# Editing a nanobody against a bacterial NifU domain

The site posed a problem of mixed chemistry: a largely helical surface where aliphatic side chains and glycines lay among lysine, arginine and acidic residues. A binder had to cover the nonpolar parts without burying a charge that lacked a partner. The target was a bacterial NIF system FeS cluster assembly NifU C-terminal domain-containing protein, and the binder was a nanobody (VHH). All structures and binding outcomes were computed predictions, and none was measured.

Target sequence: MKDRVEAAIKKIRPALVADGGDIELVSIEEGVVKVRLKGACSCCPHAAMTLKSGVERVLRNEIPEIKSVESVA

Starting nanobody: DVQLVESGGGLVQPGGSLRLSCAYSGSISNLVLMDWYRQAPGKERELVAGILLGDTPAADSTNYADSVKGRFTISRDSAKNTVYLQMNSLKPEDTAVYYCNAASFFNLALVDYWGQGTQVTVSS

Computed backbone of the complex, before any changes:
Amino acid sequence: MKDRVEAAIKKIRPALVADGGDIELVSIEEGVVKVRLKGACSCCPHAAMTLKSGVERVLRNEIPEIKSVESVA
Amino acid sequence: DVQLVESGGGLVQPGGSLRLSCAYSGSISNLVLMDWYRQAPGKERELVAGILLGDTPAADSTNYADSVKGRFTISRDSAKNTVYLQMNSLKPEDTAVYYCNAASFFNLALVDYWGQGTQVTVSS
Repeated sequence: MKDRVEAAIKKIRPALVADGGDIELVSIEEGVVKVRLKGACSCCPHAAMTLKSGVERVLRNEIPEIKSVESVA
Repeated sequence: DVQLVESGGGLVQPGGSLRLSCAYSGSISNLVLMDWYRQAPGKERELVAGILLGDTPAADSTNYADSVKGRFTISRDSAKNTVYLQMNSLKPEDTAVYYCNAASFFNLALVDYWGQGTQVTVSS
């Protein structure tokens, strides 16, 4: 699972970097993917929640076993 | 503006095949997903198949709902801005309106574009 999650994140990172944000995989625990949001997306709670939802959809599309994506500090 | 147009739907007998096409126009920056969804009467819209776009079509990742694995194939032609859904061994349970979806990141949010849908009916 970790390898597939990292590959998916690698595909979406260029789009996030173009918008001034970024994302880092922290851990995967019982189907919950924990990420760290960086840059512009870390300074606004609304933007962080929206980005989390978008990342969750991308990852669940590729890896249906994922239960959720959560952000950490 | 981005516009998605589905085609290829119709009436087909069980065991038959259809190929759906989704052509998109306009400029989509930061495009990350091209998906097919379907919605049968009285049911929620469900993901059928998806492409997570790589740098080239060879680097794409594809996935499928369990109910269609082995029967449906998603693909794309980047030169034609078109995504396809090849549907084989069709069953009555596949009857639904099929929607093409494109998703891109804009201002750090995933933004969806939807087509109008194309009807697929599997009936003898």

Numbering runs sequentially along each chain rather than by an antibody scheme. Edited residues belong to the binder, and the residues they touch to the target. Each trial was built on, and compared with, the best design so far, called the incumbent.

## Trial 1: p.Leu108Phe + p.Ala109Leu

In CDR3, Leu108 lay against Leu16, Asp19, Gly21, Ala40 and Cys41, with a backbone hydrogen bond to Asp19, while Ala109 touched Thr50. With these edits, predicted binding came out about equal to the incumbent's. Phe108 added Leu51 but lost the hydrogen bond, possibly an even trade, and Leu109 still reached only Thr50. Neither edit was kept.

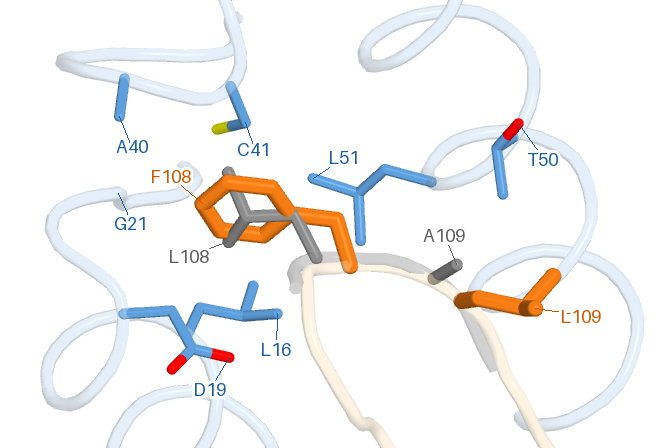
p.Leu108Phe + p.Ala109Leu near target Leu16, Asp19, Thr50 and Leu51, with old side chains gray, new ones orange and target residues blue. These views use one predicted model apiece and draw its polar contacts as dashes; the discussion ignores those that don't recur across predictions.

## Trial 2: p.Leu52Ile + p.Leu110Tyr

Leu52 in CDR2 contacted Ala8, Lys11, Val58 and Glu62, and Leu110 in CDR3 covered target Gly54 and Arg57. Put simply, the pair was predicted to make the binder stick less tightly. No reliable pose emerged, so poor fit of the branched isoleucine or bulky tyrosine remained a guess.

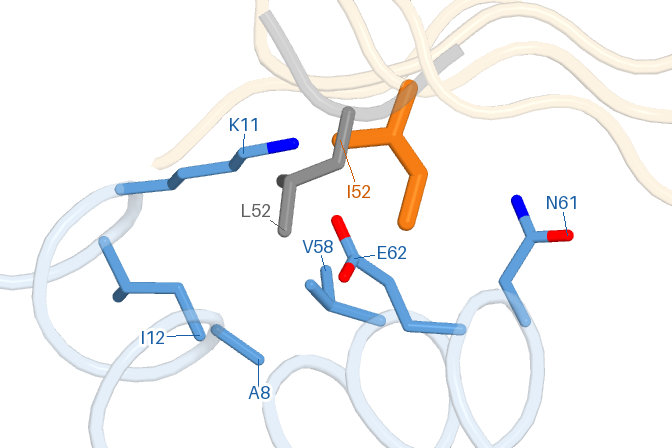
p.Leu52Ile beside target Ala8, Lys11, Val58 and Glu62.

## Trial 3: p.Val32Pro + p.Gly54Phe

Val32 in CDR1 rested on Ile12, and the binder's Gly54 in CDR2 grazed Lys11. The pair was worth a look, because it impaired predicted binding. The complex could not be placed with confidence. Adding proline and removing glycine both restrict a backbone, so either may have distorted its loop.

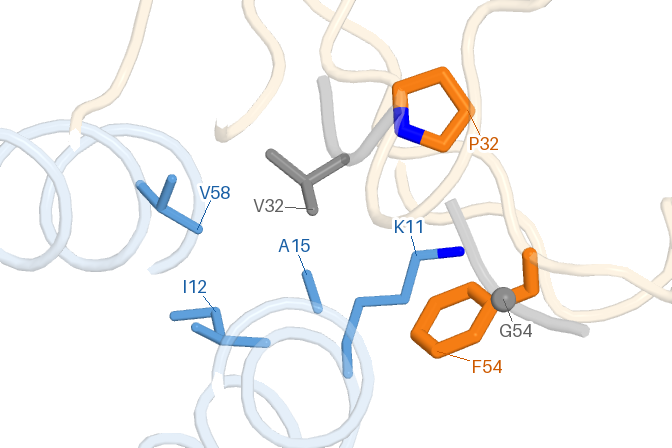
p.Val32Pro + p.Gly54Phe near target Lys11, Ile12 and Ala15.

## Trial 4: p.Asn30Gly + p.Leu52Phe

Asn30 in CDR1 leaned on Ala15, and Leu52 bridged Ala8, Lys11, Val58 and Glu62. Once these edits were made, the binder was expected to grip more tightly than the incumbent, and both were carried forward.

Gly30 only brushed Ala15. Phe52 kept leucine's partners, added Ile12 and formed a backbone hydrogen bond to Lys11, as did binder Ala59. Binder Val32 lost Ile12, and binder Asp35 lost its hydrogen bond to Asn61. The ring plausibly filled the space between the helices better, although the two edits were not separated.

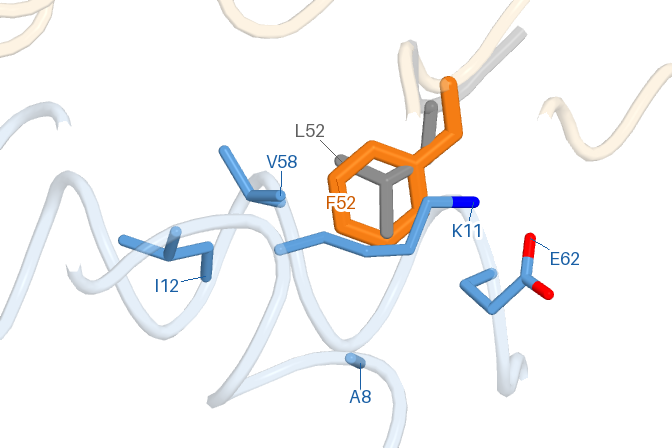
p.Leu52Phe among target Ala8, Lys11, Ile12, Val58 and Glu62.

## Trial 5: p.Gly30Phe + p.Leu53Glu

Gly30 was scarcely in contact with Ala15, as was Leu53 in CDR2 with Lys11. With these edits, computed binding came out weaker than the incumbent's. Phe30 spread over Pro14, Ala15 and Ala18, and binder Asp55 gained a salt bridge to Lys10, but Glu53 stayed peripheral. Binder Phe105 lost Ile12 and Ala15, so the gains at the rim may have cost central packing.

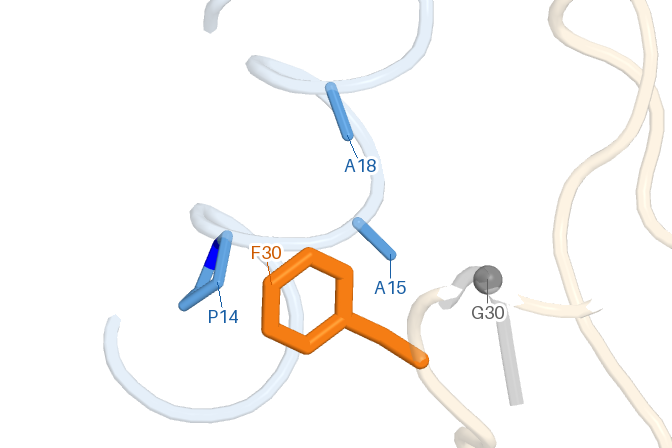
p.Gly30Phe beside target Pro14, Ala15 and Ala18.

## Trial 6: p.Gly30Ser + p.Phe105Pro

Gly30 skimmed Ala15, while Phe105 in CDR3 sat among Ile12, Ala15, Leu16, Leu51, Gly54, Val55 and Val58. Put simply, the pair was predicted to make the binder stick far less tightly. There was no dependable pose. Proline probably could not fill the hydrophobic hollow that the ring had occupied.

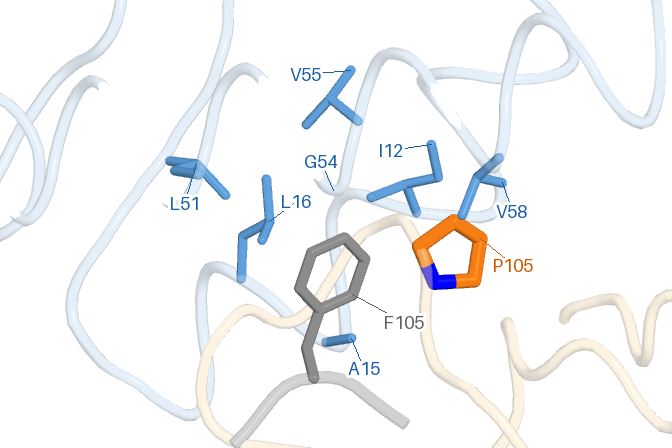
p.Phe105Pro, laid onto the earlier design's pose, among target Ile12, Leu16, Leu51 and Val55.

## Trial 7: p.Leu31Ile + p.Leu33Tyr

In CDR1, Leu31 had no steady partner, and Leu33 lay on Val58 and Asn61. The pair merited attention, because it improved predicted binding, and both edits joined the incumbent.

Ile31 still made no steady contact. Tyr33 preserved the packing and added a hydrogen bond to Arg57, suggesting that a ring with a polar tip suited this mixed patch. Elsewhere in the binder, Val32 gained Ile12 and Val58, Phe52 lost its backbone bond to Lys11, and Phe105 lost Ile12 and Ala15.

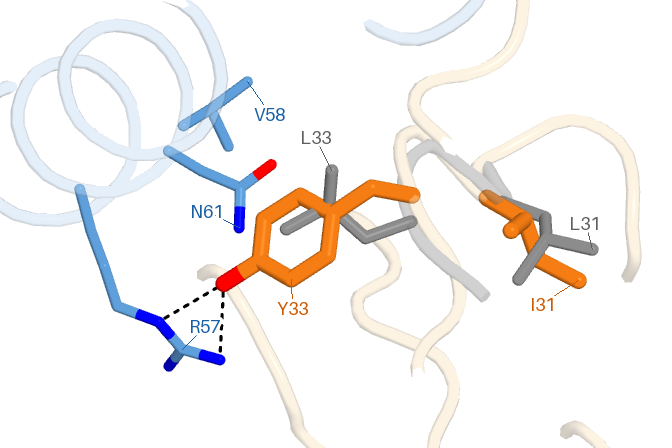
p.Leu31Ile + p.Leu33Tyr, with target Arg57, Val58 and Asn61.

## Trial 8: p.Asn107Thr + p.Asp112Tyr

In CDR3, Asn107 made a backbone hydrogen bond to Asp19, and Asp112 a salt bridge with Arg57. Once both were replaced, the modelled grip was far looser than the incumbent's. The pose was uncertain, but tyrosine could not supply the lost charge, and threonine may have altered the loop's turn.

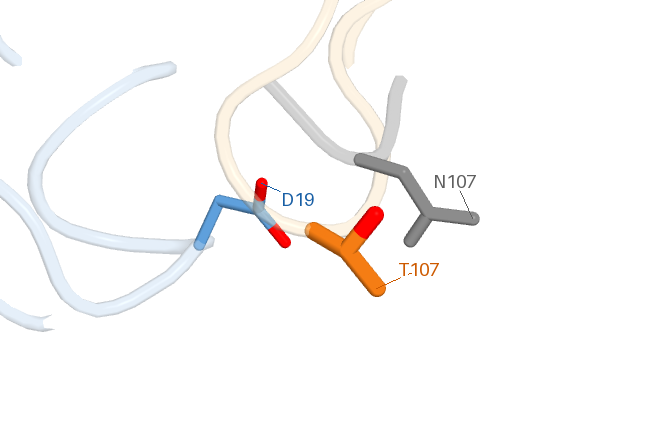
p.Asn107Thr beside target Asp19.

## Trial 9: p.Ser29Lys + p.Leu53Val

Ser29 in CDR1 lightly touched Ala15 and Ala18, and Leu53 grazed Lys11. With these edits, predicted binding came out weaker than the incumbent's. Lys29 brushed only Ala15, and Val53 still grazed Lys11. Such small contact changes did not explain the loss.

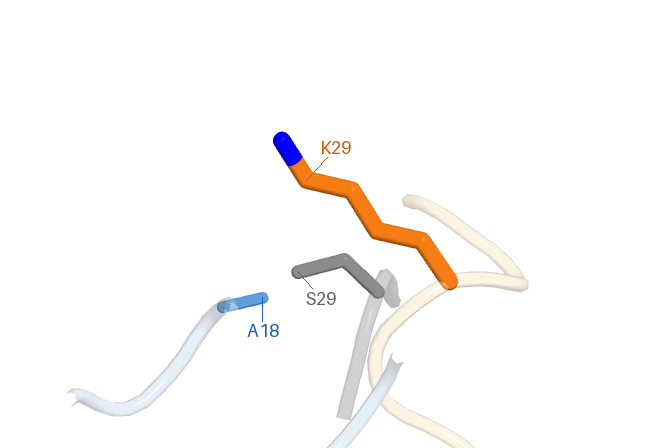
p.Ser29Lys near target Ala18.

## Trial 10: p.Ala59Asp + p.Phe106Ala

Ala59 in CDR2 had a backbone hydrogen bond to Lys11, and Phe106 in CDR3 hardly reached Asp19. Put simply, the pair was predicted to make the binder stick more tightly, and both edits were retained.

The new residues kept those contacts, and binder Leu108 lost Gly21, so contacts offered no explanation. An acid near the target's lysines, or removal of a little-used ring, might have helped.

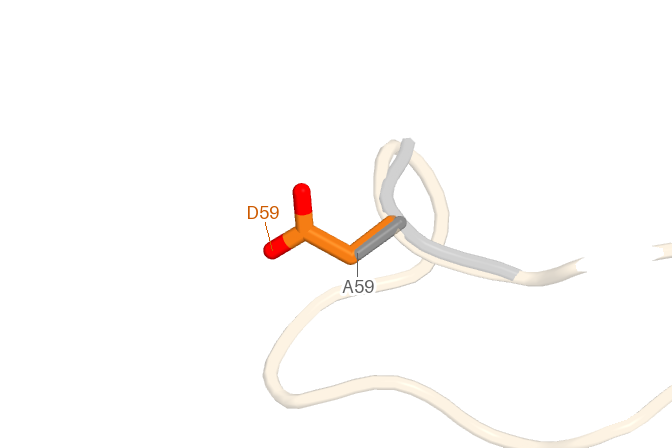
p.Ala59Asp, with no target residue close enough to be drawn.

## Trial 11: p.Asp55Val + p.Leu110Thr

Asp55 in CDR2 just reached Lys10, while Leu110 covered target Gly54, Arg57 and Val58. The pair was of interest, because it greatly impaired predicted binding. No trustworthy pose was found. Threonine may have been too short and polar to cover the helix surface exposed by glycine, although valine also removed a charge near Lys10.

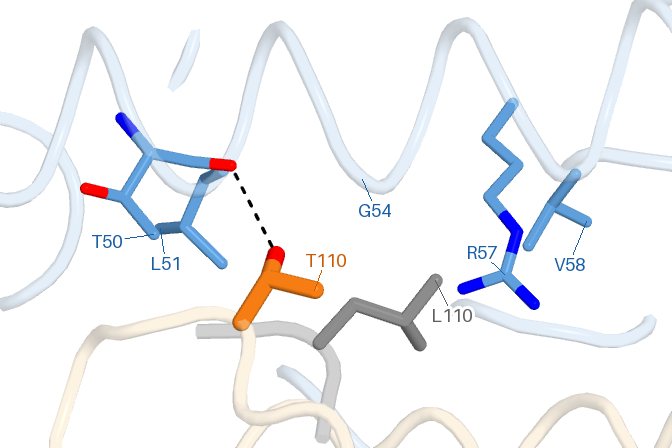
p.Leu110Thr facing target Gly54, Arg57 and Val58.

## Trial 12: p.Tyr33Arg + p.Phe105Leu

Tyr33 hydrogen-bonded to Arg57 and rested on Val58 and Asn61. Phe105 contacted Leu16, Asp19, Gly54, Val55 and Val58. Once both rings were replaced, the binder was expected to grip far more loosely than the incumbent.

Arg33 exchanged the Arg57 bond for a salt bridge with Glu62 and a bond to the Asn61 backbone, and binder Asp35 and Tyr37 also bonded to Asn61. However, Leu105 reached only Ala15 and Leu16, and binder Val32 lost Ile12 and Val58. The polar gains apparently could not repay the lost hydrophobic packing.

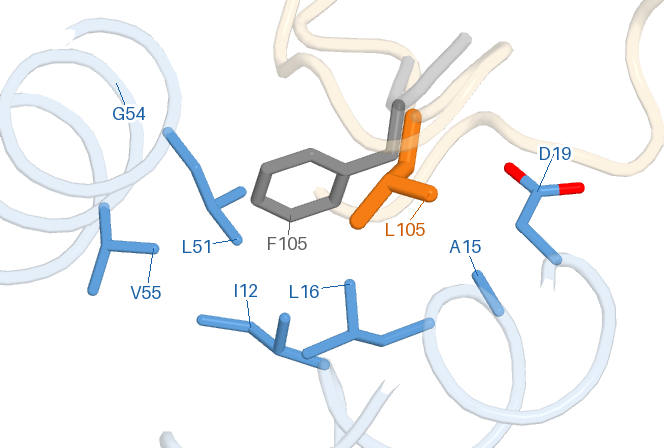
p.Phe105Leu among target Ala15, Leu16, Gly54 and Val55.

## Trial 13: p.Asn107Lys + p.Leu110Glu

Asn107 held Asp19 through a backbone bond, and Leu110 lay across target Gly54, Arg57 and Val58. With these edits, computed binding came out far weaker than the incumbent's. Both new charges were nominally complementary, yet no credible pose resulted. Burying glutamate against a partly nonpolar patch may have cost more than charge pairing could return.

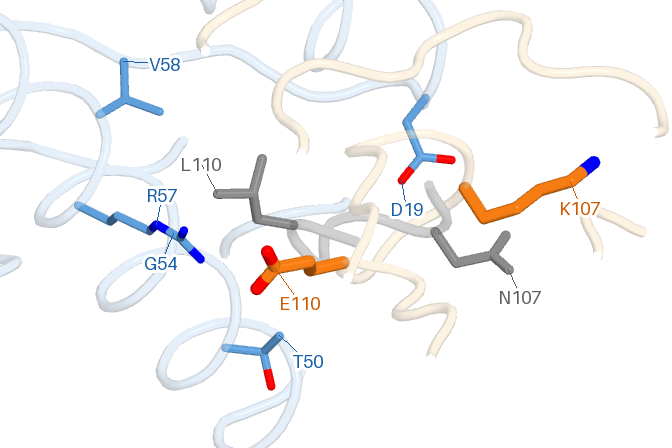
p.Asn107Lys + p.Leu110Glu near target Asp19, Gly54, Arg57 and Val58.

## Trial 14: p.Phe52Leu + p.Asp59Tyr

Phe52 contacted Lys11, Ile12, Val58 and Glu62, and Asp59 had a backbone bond to Lys11. Put simply, the pair was predicted to make the binder stick far less tightly. Leu52 gained Ala8 but lost Ile12 and Val58, and Tyr59 lost the bond. Binder Phe105 gained Leu51 but left target Gly54 and Val55, suggesting a less well-seated core.

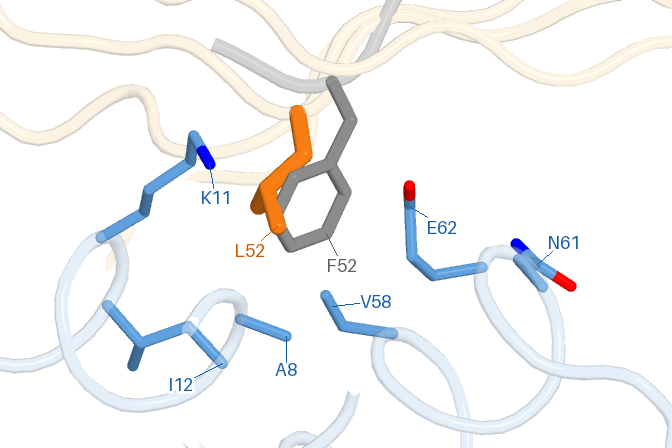
p.Phe52Leu among target Ala8, Lys11, Ile12, Val58 and Glu62.

## Trial 15: p.Phe52Leu + p.Leu53Met

Phe52 spanned Lys11, Ile12, Val58 and Glu62, while Leu53 skimmed Lys11. The pair deserved a look, because it sharply impaired predicted binding. Leu52 again missed Ile12 and Val58, Met53 stayed marginal, and binder Asp59 and Ser61 lost their hydrogen bonds to Lys11. Two large losses sharing Leu52 pointed toward the ring's importance.

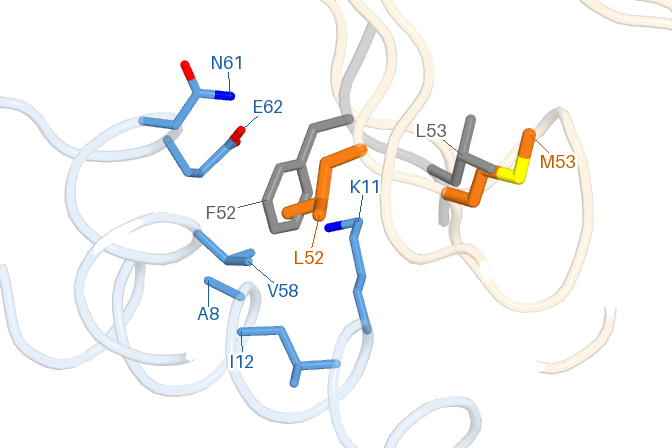
p.Phe52Leu + p.Leu53Met near target Lys11, Ile12, Val58 and Glu62.

## Trial 16: p.Leu53Tyr + p.Leu108Ser

Leu53 grazed Lys11. Leu108 lay against Asp19, Gly39 and Leu51 and made a backbone bond to Asp19. Once these edits were made, the modelled grip was far looser than the incumbent's. The pose was unresolved. Serine probably offered too little nonpolar surface at a position where phenylalanine had seemed tolerable.

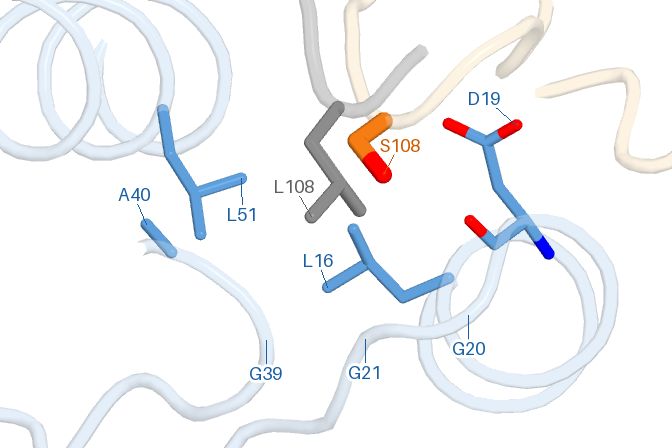
p.Leu108Ser, laid onto the earlier design's pose, near target Asp19, Gly39 and Leu51.

## Trial 17: p.Ala106His + p.Asp112Leu

Ala106 brushed Asp19, and Asp112 formed a salt bridge with Arg57. With these edits, predicted binding came out far weaker than the incumbent's. His106 gained nothing, and Leu112 hardly touched Arg57. The broken bridge was a likely cause, though added bulk at position 106 could also have contributed.

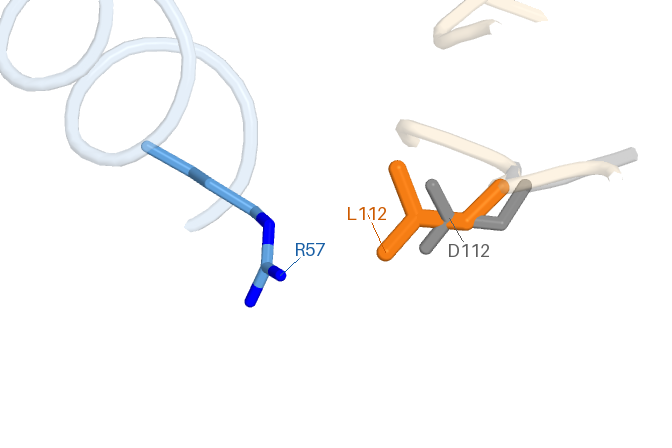
p.Asp112Leu beside target Arg57.

## Trial 18: p.Leu53Ala + p.Ala106Arg

Leu53 and Ala106 made only glancing contact with Lys11 and Asp19, respectively. Put simply, the pair was predicted to make the binder stick far less tightly. Both contacts stayed faint, and Arg106 formed no salt bridge. The contacts did not account for the drop, which might have reflected loop shape.

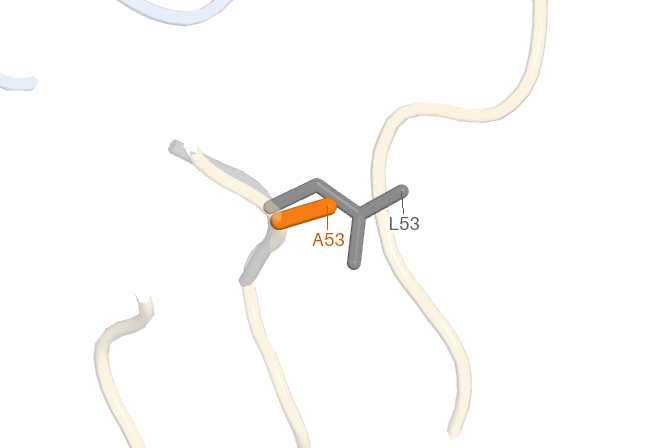
p.Leu53Ala, with no target residue near enough to be drawn.

## Trial 19: p.Tyr33Arg + p.Phe52His

Tyr33 bonded to Arg57 and covered Val58 and Asn61, while Phe52 contacted Lys11, Ile12, Val58 and Glu62. The pair was worth noting, because it impaired predicted binding. Arg33 kept the packing but lost the Arg57 bond. His52 gained Ala8 and a hydrogen bond to Glu62 but lost Val58. New bonds formed around target Asn61, yet again seemed a poor exchange for nonpolar contact.

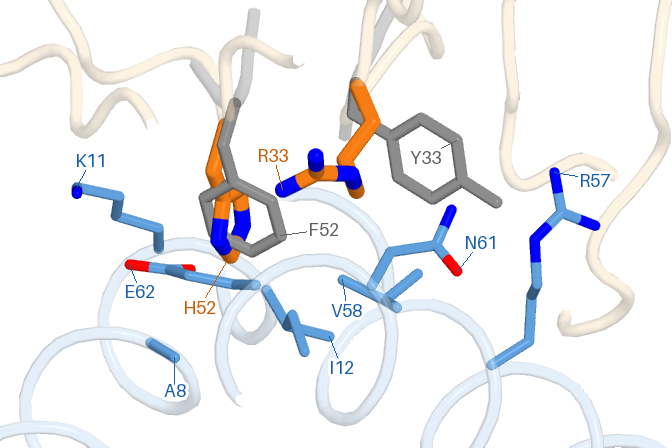
p.Tyr33Arg + p.Phe52His near target Ile12, Arg57, Val58, Asn61 and Glu62.

## The resulting design

The best design came from trial 10 and carried p.Asn30Gly + p.Leu31Ile + p.Leu33Tyr + p.Leu52Phe + p.Ala59Asp + p.Phe106Ala. Its predicted binding was far better than the starting design's, with moderate confidence in the modelled interface.

Final nanobody: DVQLVESGGGLVQPGGSLRLSCAYSGSISGIVYMDWYRQAPGKERELVAGIFLGDTPADDSTNYADSVKGRFTISRDSAKNTVYLQMNSLKPEDTAVYYCNAASFANLALVDYWGQGTQVTVSS

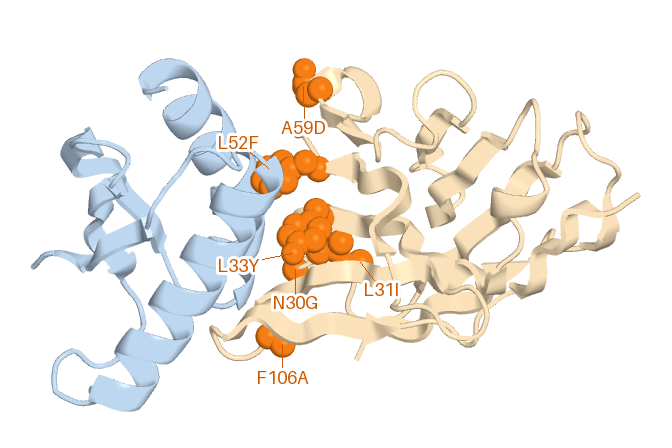
The whole final complex, with the target pale blue, the binder pale orange and side chains that differ from the start as orange spheres.

## What this target wants

Because edits came in pairs, single-position preferences remained inferences. The predictions favored a hydrophobic core built from binder Phe52 and Val32 over target Ile12 and Val58, and binder Phe105 against Leu16, Gly54 and Val55. Beside these, they favored leucine at binder position 110 over target Gly54, and a sizeable nonpolar residue at 108 near Leu51.

Around that core, they favored binder Tyr33 and Asp112 as partners for Arg57, backbone bonds from binder positions 107 and 108 to Asp19, and bonds from binder Asp59 and Ser61 to Lys11, with Ser61 also reaching Glu62. Small residues suited the peripheral binder positions 30 and 106.

The predictions argued against shrinking the core rings, putting polar residues at 108 or 110, removing the acid at 112, and trading packing for extra hydrogen bonds. Every variant that replaced binder Asn107 or Leu53 also fared worse, although Leu53 hardly touched the target, so sparse contact did not mark a position as free to change.